The target is a BACK domain-containing protein from Onchocerca, possibly a single domain of it.

Target sequence: MKTMVLVELASQKTDALIQALIIVGSERSIFGGLMARQKIERIAAAKFQDIVQHKLFGSIPPIIFANIISRCDLHIEKEIDVVDAGIAWICQQEKSLISSALVFSRIRSAFLSRGDRNTIQERFKTLPNGEKARILIKYFIFNLN

Starting minibinder sequence: MSRDFEFVVFAVIQEIADGKFSDEEVYDEAKVIYEVLDEDTIIDIFRRYSRDPEEFRKALEARRRIYRILRER

This is the structural model for those sequences.
């Protein structure tokens, strides 16, 4: 019931998809949860632009979001769009430093131009909690080069 | 595993050891660490990123504090 209905509704509506992503990240079910989680993450990767625009995007658990953006079938135009999504995710709801580091660690630096890297540096300066932003800039921008 | 992520994990562990985080902040950081890394991996990070025995000892002390905090929640 909760597993197959959850997947079916998530494929039809963005609101249902977001709620499913939140549920599977906190899921304690041992068998149906793993299959449902992988299916929900695949749907989210296919509809990535829709979930990024949702008002509850920032409520998606960090492990689930990291899984989505790590997928080879992620539906994005450019890798820098993942950086923008990560910033939006942090801005909608304050994140721990490790959560932010986890998400940004999944960005594939080989697909970023030098111009993209400069843009990322400027965008990280706008993050809330300036001390955390400076730590992220130091560790990730430095290693992107 | 991403070296960037592992280094941030170690840096946060050292700041926890230095008393720079409240119990609530420790909980928020440690919850994510222990969701994505297993114990063997965490200890391996401590070994690889410690520059001297003192940093390793501090990492183990931070781990003890983390377990106490996670157990209470």
């Amino acid at each position: 019931m909760k597993t197959m209905v959850l997947v079916e509704l998530a494929s039809q509506k963005t609101d249902a998809l977001i709620q499913a992503l939140i549920i599977v990240g906190s899921e304690r079910s041992i068998f149906g949860g793993l299959m449902a989680r992988q299916k929900i993450e695949r749907i989210a990767a296919a509809k990535f632009q829709d979930i990024v625009q949702h008002k509850l995007f920032g409520s998606i658990p960090p492990i689930i979001f990291a899984n989505i953006i790590s997928r080879c079938d992620l539906h994005i135009e450019k890798e820098i769009d993942v950086v923008d999504a990560g910033i939006a995710w942090i801005c909608q709801q304050e994140k721990s430093l490790i959560s932010s580091a986890l998400v940004f660690s999944r960005i594939r630096s080989a697909f970023l131009s030098r111009g993209d890297r400069n843009t990322i540096q400027e965008r990280f300066k706008t993050l809330p909690n300036g001390e955390k932003a400076r730590i992220l800039i130091k560790y990730f921008i430095f290693n992107l080069n | 595993m991403s070296r960037d992520f592992e280094f941030v994990v170690f840096a946060v562990i050292q700041e926890i050891a230095d008393g720079k985080f409240s119990d609530e902040e420790v909980y928020d950081e440690a919850k994510v660490i222990y969701e994505v890394l297993d114990e063997d991996t965490i200890i391996d990070i401590f070994r690889r990123y410690s520059r001297d025995p003192e940093e390793f000892r501090k990492a183990l002390e931070a781990r003890r504090r983390i377990y106490r905090i996670l157990r209470e929640r």

Every structure and binding outcome described here is predicted by computation, and none is measured.

In the first step, what happens when Val36Phe puts an aromatic ring on the binder's second helix?

Prediction: The substitution is disfavored by the calculation. Phenylalanine lies against the target's Ile63 and Leu102, just as valine does, while the binder's Glu29 loses its packing against target Ile98. The ring finds no new partner, and its bulk may displace the helix. Val36 stays.

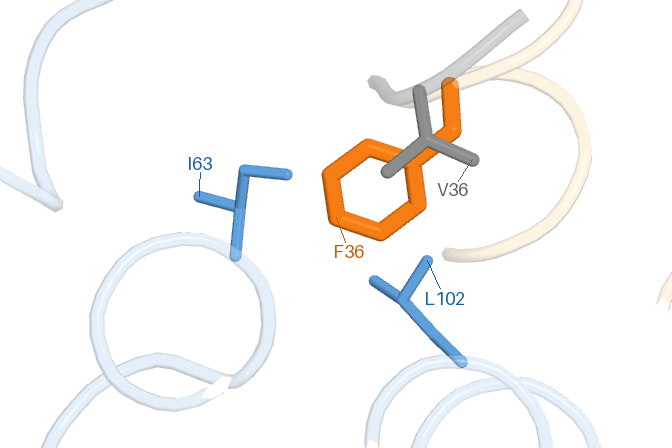
Val36Phe beside target Ile63 and Leu102, with the old side chain in gray, the new one in orange and target residues in blue. Each close-up shows one of several predicted models, with close polar atoms joined by dashes; some don't hold up in repeat predictions, and the text doesn't count them.

How does the binder respond to Val9Leu in its first helix?

Prediction: It is less likely to bind, by the model. Both side chains touch target Ile98, so the contacts do not explain the decline. The longer leucine may simply fit this space less well, and valine is kept.

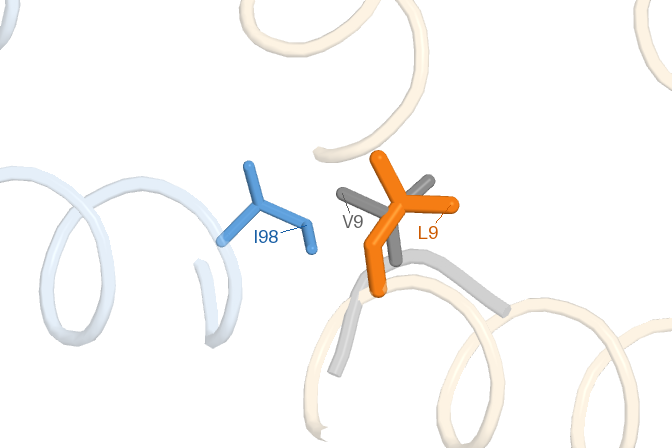
Val9Leu with target Ile98.

What is the effect of Val32Thr, which introduces a hydroxyl group on the second helix?

Prediction: The substitution is predicted to be tolerated, with no clear change. Threonine resembles valine in shape, keeps its contact with target Ile98 and adds a hydrogen bond to target Ser99. That bond may only repay the cost of taking the hydroxyl out of water. The parent sequence is unchanged.

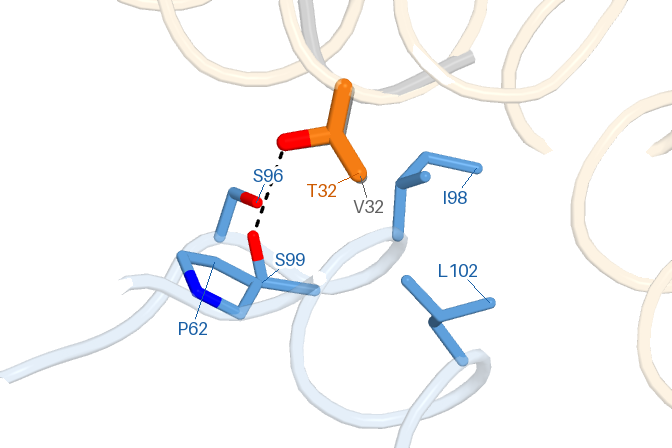
Val32Thr among target Pro62, Ser96, Ile98, Ser99 and Leu102.

What does Val32Met do at the same position?

Prediction: Predicted affinity increases. Where valine meets only target Ile98, methionine also reaches Pro62, Ile63 and Ser99. Its long, flexible side chain probably adapts well to this largely nonpolar surface. The variant becomes the parent sequence.

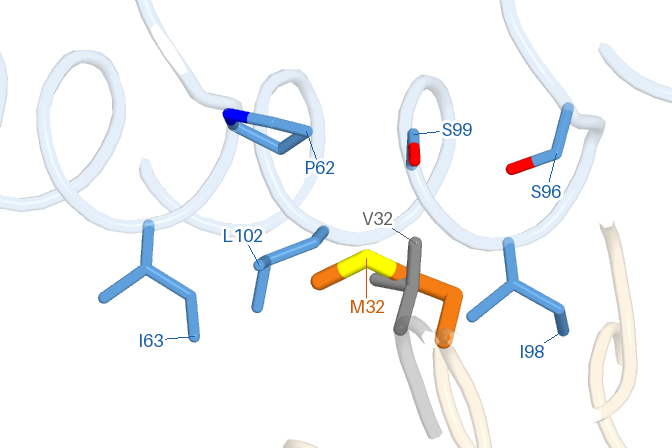
Val32Met with target Pro62, Ile63, Ile98 and Ser99.

How does Met32Leu, an exchange of one hydrophobic residue for another, compare?

Prediction: It is predicted to be damaging. Leucine touches the same target residues, Pro62, Ile63, Ile98 and Ser99, and the binder's Lys31 even gains a salt bridge to target Glu27. These contacts offer no explanation, though a branched side chain may settle less comfortably here than an unbranched one. Met32 remains.

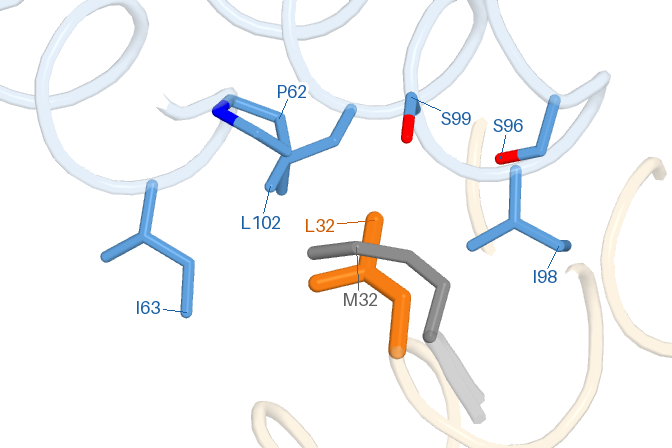
Met32Leu with target Pro62, Ile63, Ile98 and Ser99.

Back on the first helix, what follows from Ala11His?

Prediction: The calculation strongly favors it. Alanine touches only target Tyr139, whereas histidine lies against both Tyr139 and Ile135. The binder's Val8 also picks up target Leu97, although its Met32 loses touch with target Ile63 and Ser99. The flat ring plausibly covers surface that a methyl group leaves open. His11 joins the parent sequence.

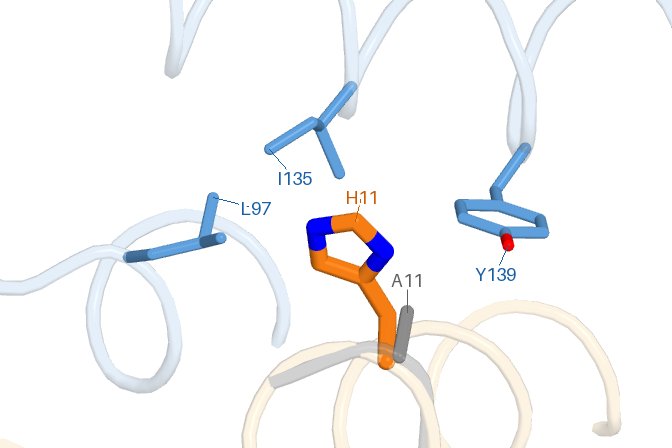
Ala11His near target Leu97, Ile135 and Tyr139.

What happens when His11Lys places a flexible, positively charged side chain there?

Prediction: Predicted affinity decreases sharply. Lysine keeps target Tyr139 but loses Ile135, and the binder's Val8 parts from target Leu97. Binder Asp4 gains contact with target Asn143, and binder Glu15 is no longer close to the like charge of target Glu131, but neither change compensates. Alanine and lysine both miss Ile135, which suggests that reaching it is part of histidine's value. His11 is retained.

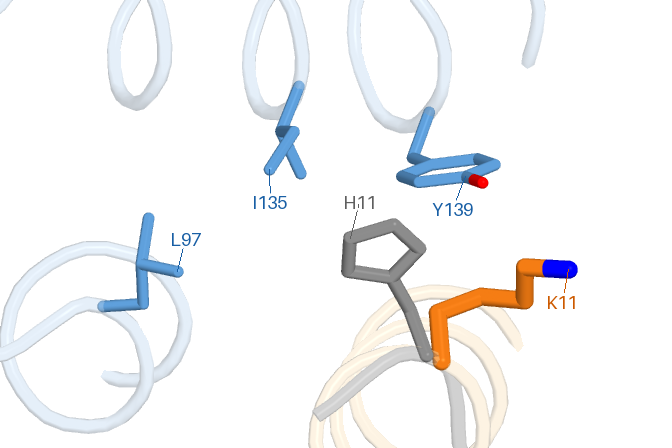
His11Lys near target Leu97, Ile135 and Tyr139.

The next step combines Met1Ser+Phe7Gln; how does the pair fare?

Prediction: Together they are predicted to be advantageous. Met1 has no stable contact with the target, while Ser1 forms a hydrogen bond with target Ser105, backbone to backbone. At position 7, phenylalanine rests against target Tyr139 and Asn143; glutamine keeps the Tyr139 contact and hydrogen bonds to Asn143, a natural partner for its amide. Neither substitution is tested alone, so the credit cannot be assigned. Both enter the parent sequence.

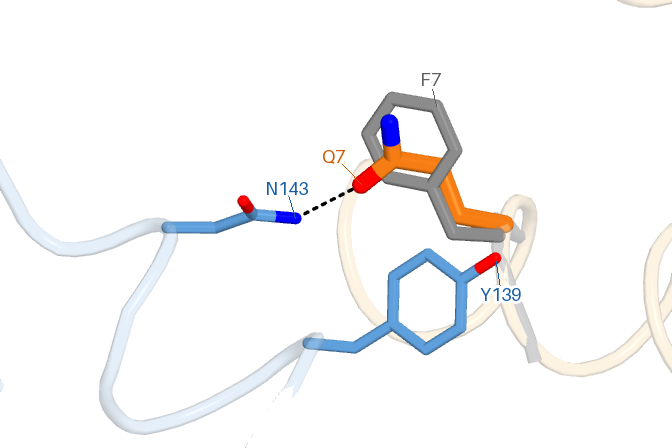
Phe7Gln with target Tyr139 and Asn143.

What comes of altering charge on both helices with Glu15Gln+Glu35Lys?

Prediction: The design is about as likely to bind as before, by the model. Glu15 sits near the similarly charged target Glu131, while Gln15 makes no lasting contact. Lys35 preserves the packing of Glu35 against target Ile63 and adds a salt bridge to target Glu27. Both changes look helpful on paper, but water may screen these charges enough to make them unimportant. Neither is carried forward.

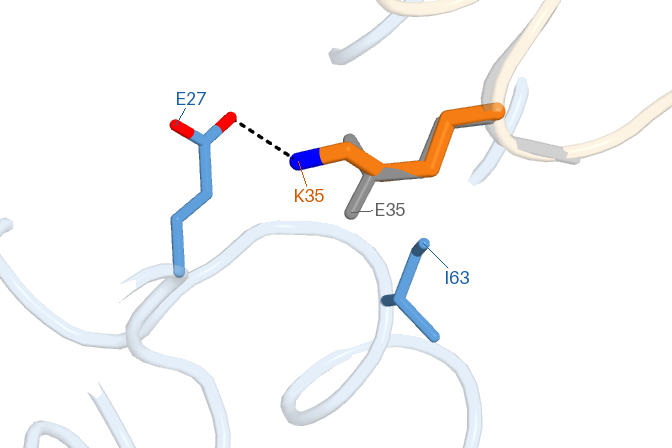
Glu35Lys with target Glu27 and Ile63.

How is the interface affected by Met32Tyr?

Prediction: The calculation disfavors this substitution. In the parent sequence, methionine touches target Pro62 and Ile98. Tyrosine keeps only Pro62, and the binder's Glu29 also loses its packing on Ile98. A broad, rigid ring seems unable to follow the surface as methionine does, and Met32 is kept.

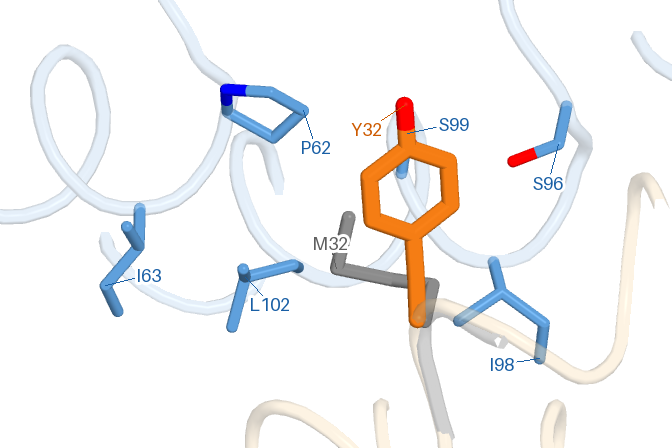
Met32Tyr with target Pro62, Ile98 and their neighbors.

What results from shortening a side chain on the first helix with Gln7Ser?

Prediction: Predicted affinity is essentially unchanged. Serine still touches target Tyr139 but lacks glutamine's hydrogen bond to target Asn143. That bond therefore appears to contribute little, a reason for caution in crediting it with the earlier gain from Met1Ser+Phe7Gln. The parent sequence keeps Gln7.

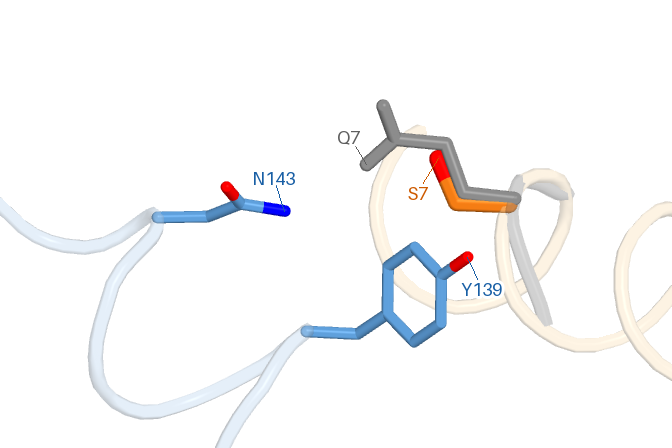
Gln7Ser with target Tyr139 and Asn143.

What does the model make of Val8Arg, one residue further along?

Prediction: It is predicted to be severely damaging. Valine nestles among target Leu97, Ala101 and Tyr139, and with arginine the model finds no reliable binding arrangement, so no new contacts can be described. A long, charged side chain is probably incompatible with this close, nonpolar setting. Val8 stays.

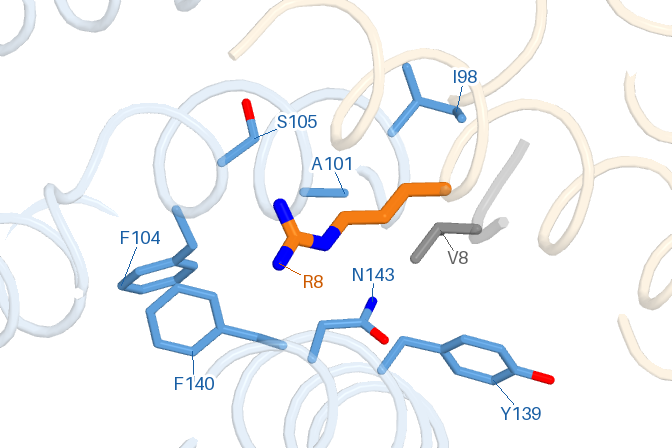
Val8Arg amid target residues including Ile98, Ala101, Phe104 and Tyr139.

How does Asp28Leu, which swaps an acid for a hydrophobic residue on the second helix, turn out?

Prediction: It is predicted to be tolerated, without clear benefit. Aspartate and leucine each only graze target Ser96. Added hydrophobicity presumably achieves little when there is almost no target surface to cover. Asp28 is left in place.

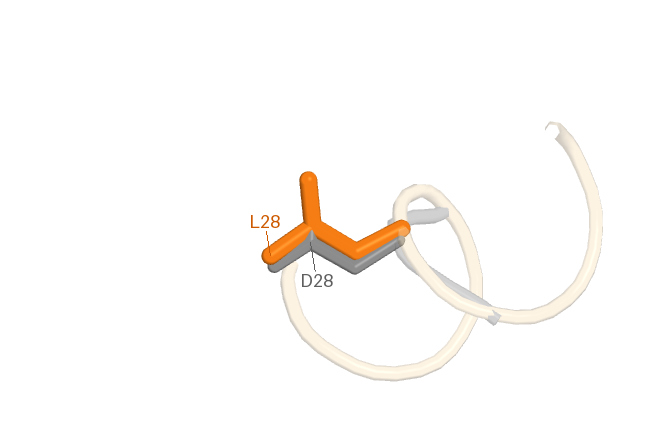
Asp28Leu, with no target residue near enough to be drawn.

What is the outcome of Phe5Arg+Val8Thr on the first helix?

Prediction: The variant is far less likely to bind, by the model. In the parent sequence, Phe5 lies against target Ile98, Ala101 and Leu102, and Val8 against target Leu97, Ala101 and Tyr139. With both replaced, the binder cannot be placed on the target with any confidence. Bringing a charge and a hydroxyl onto this hydrophobic face is the likely cause, although their separate effects are unknown. Neither is adopted.

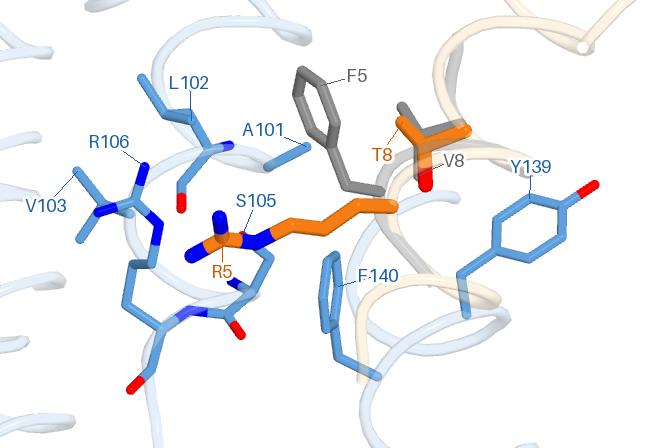
Phe5Arg+Val8Thr laid onto the pose of the parent sequence, near target Ala101, Leu102, Ser105, Arg106 and Tyr139.

What happens when Gln7Glu turns an amide into an acid?

Prediction: The calculation has no clear preference. Glutamate, like glutamine, lies against target Tyr139 and hydrogen bonds to target Asn143. With serine also accepted, position 7 seems fairly indifferent to length and negative charge among these polar residues. Gln7 remains.

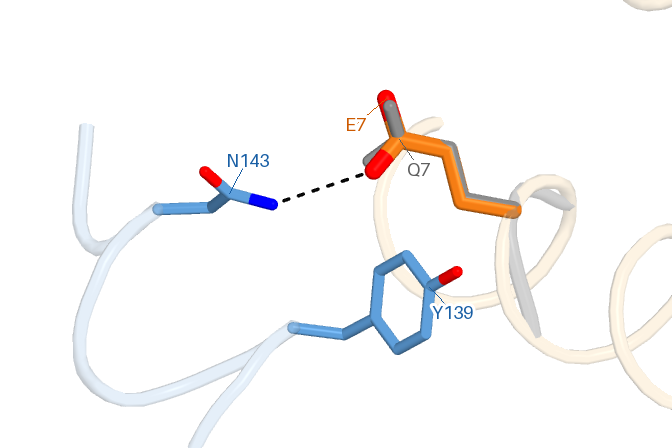
Gln7Glu with target Tyr139 and Asn143.

How does the design fare with Phe5Ile, which replaces a ring with a branched aliphatic side chain?

Prediction: Predicted affinity decreases. Isoleucine holds on to target Leu102 but gives up phenylalanine's contacts with Ile98 and Ala101. A hydrogen bond gained between binder Asp4 and target Asn143 does not make up the difference. Hydrophobicity alone appears insufficient here, and the ring's reach probably matters. Phe5 is retained.

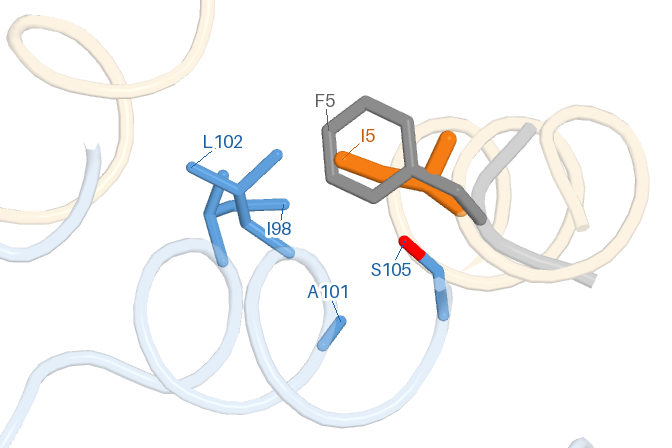
Phe5Ile with target Ile98, Ala101, Leu102 and Ser105.

What is the effect of Ile33Met on the second helix?

Prediction: The substitution is predicted to be neutral. Either side chain rests against target Ile98, and methionine finds no additional partner, which may be why it lacks the benefit it brings at position 32. The parent sequence keeps Ile33.

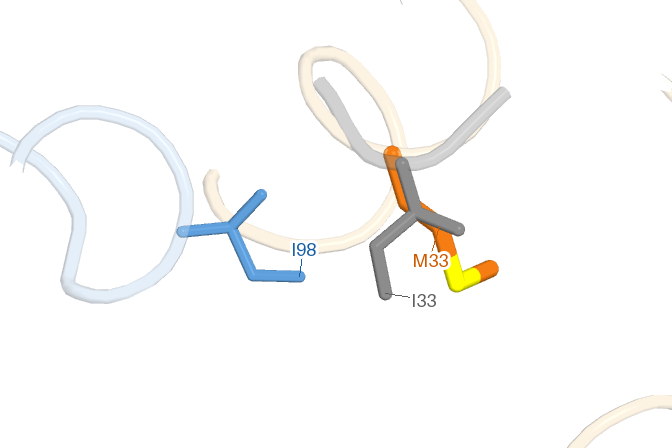
Ile33Met with target Ile98.

The best design overall carries Met1Ser+Phe7Gln+Ala11His+Val32Met. The calculation strongly favors it over the starting design and predicts its interface with confidence.

Final sequence: SSRDFEQVVFHVIQEIADGKFSDEEVYDEAKMIYEVLDEDTIIDIFRRYSRDPEEFRKALEARRRIYRILRER

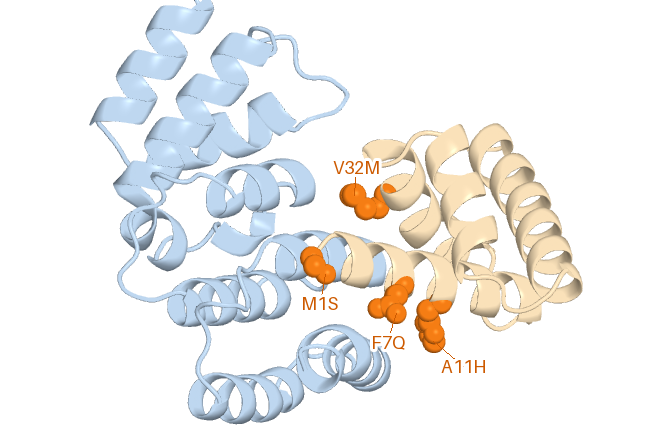
The final complex, with the target in pale blue, the binder in pale orange and side chains that differ from the start as orange spheres.

For this target, the predictions favor a binder that closely covers the hydrophobic surface formed by Leu97, Ile98, Ala101 and Leu102 and extends to Ile135 and Tyr139. On the binder's first helix, that means the aromatic Phe5, the compact, nonpolar Val8 and Val9, and a histidine ring at position 11, which gives the largest predicted gain. On its second helix, the model prefers a flexible methionine at position 32, against target Pro62 and Ile98, and valine over phenylalanine at position 36, against target Ile63. Binder Val12 also packs on target Leu97 and Ile98, and binder Glu29 hydrogen bonds to their backbone, though neither position is varied.

The predictions leave more freedom elsewhere on the binder. Ser1 and Gln7 are favored as a pair, yet position 7 also accepts serine or glutamate, position 28 leucine and position 33 methionine. Extra hydrogen bonds and salt bridges do not reliably improve predicted binding. Most strongly disfavored are arginine at position 8, the combination Phe5Arg+Val8Thr and lysine at position 11. The model also argues against uncharged residues that seem to have the wrong shape: isoleucine at 5, leucine at 9, leucine or tyrosine at 32 and phenylalanine at 36.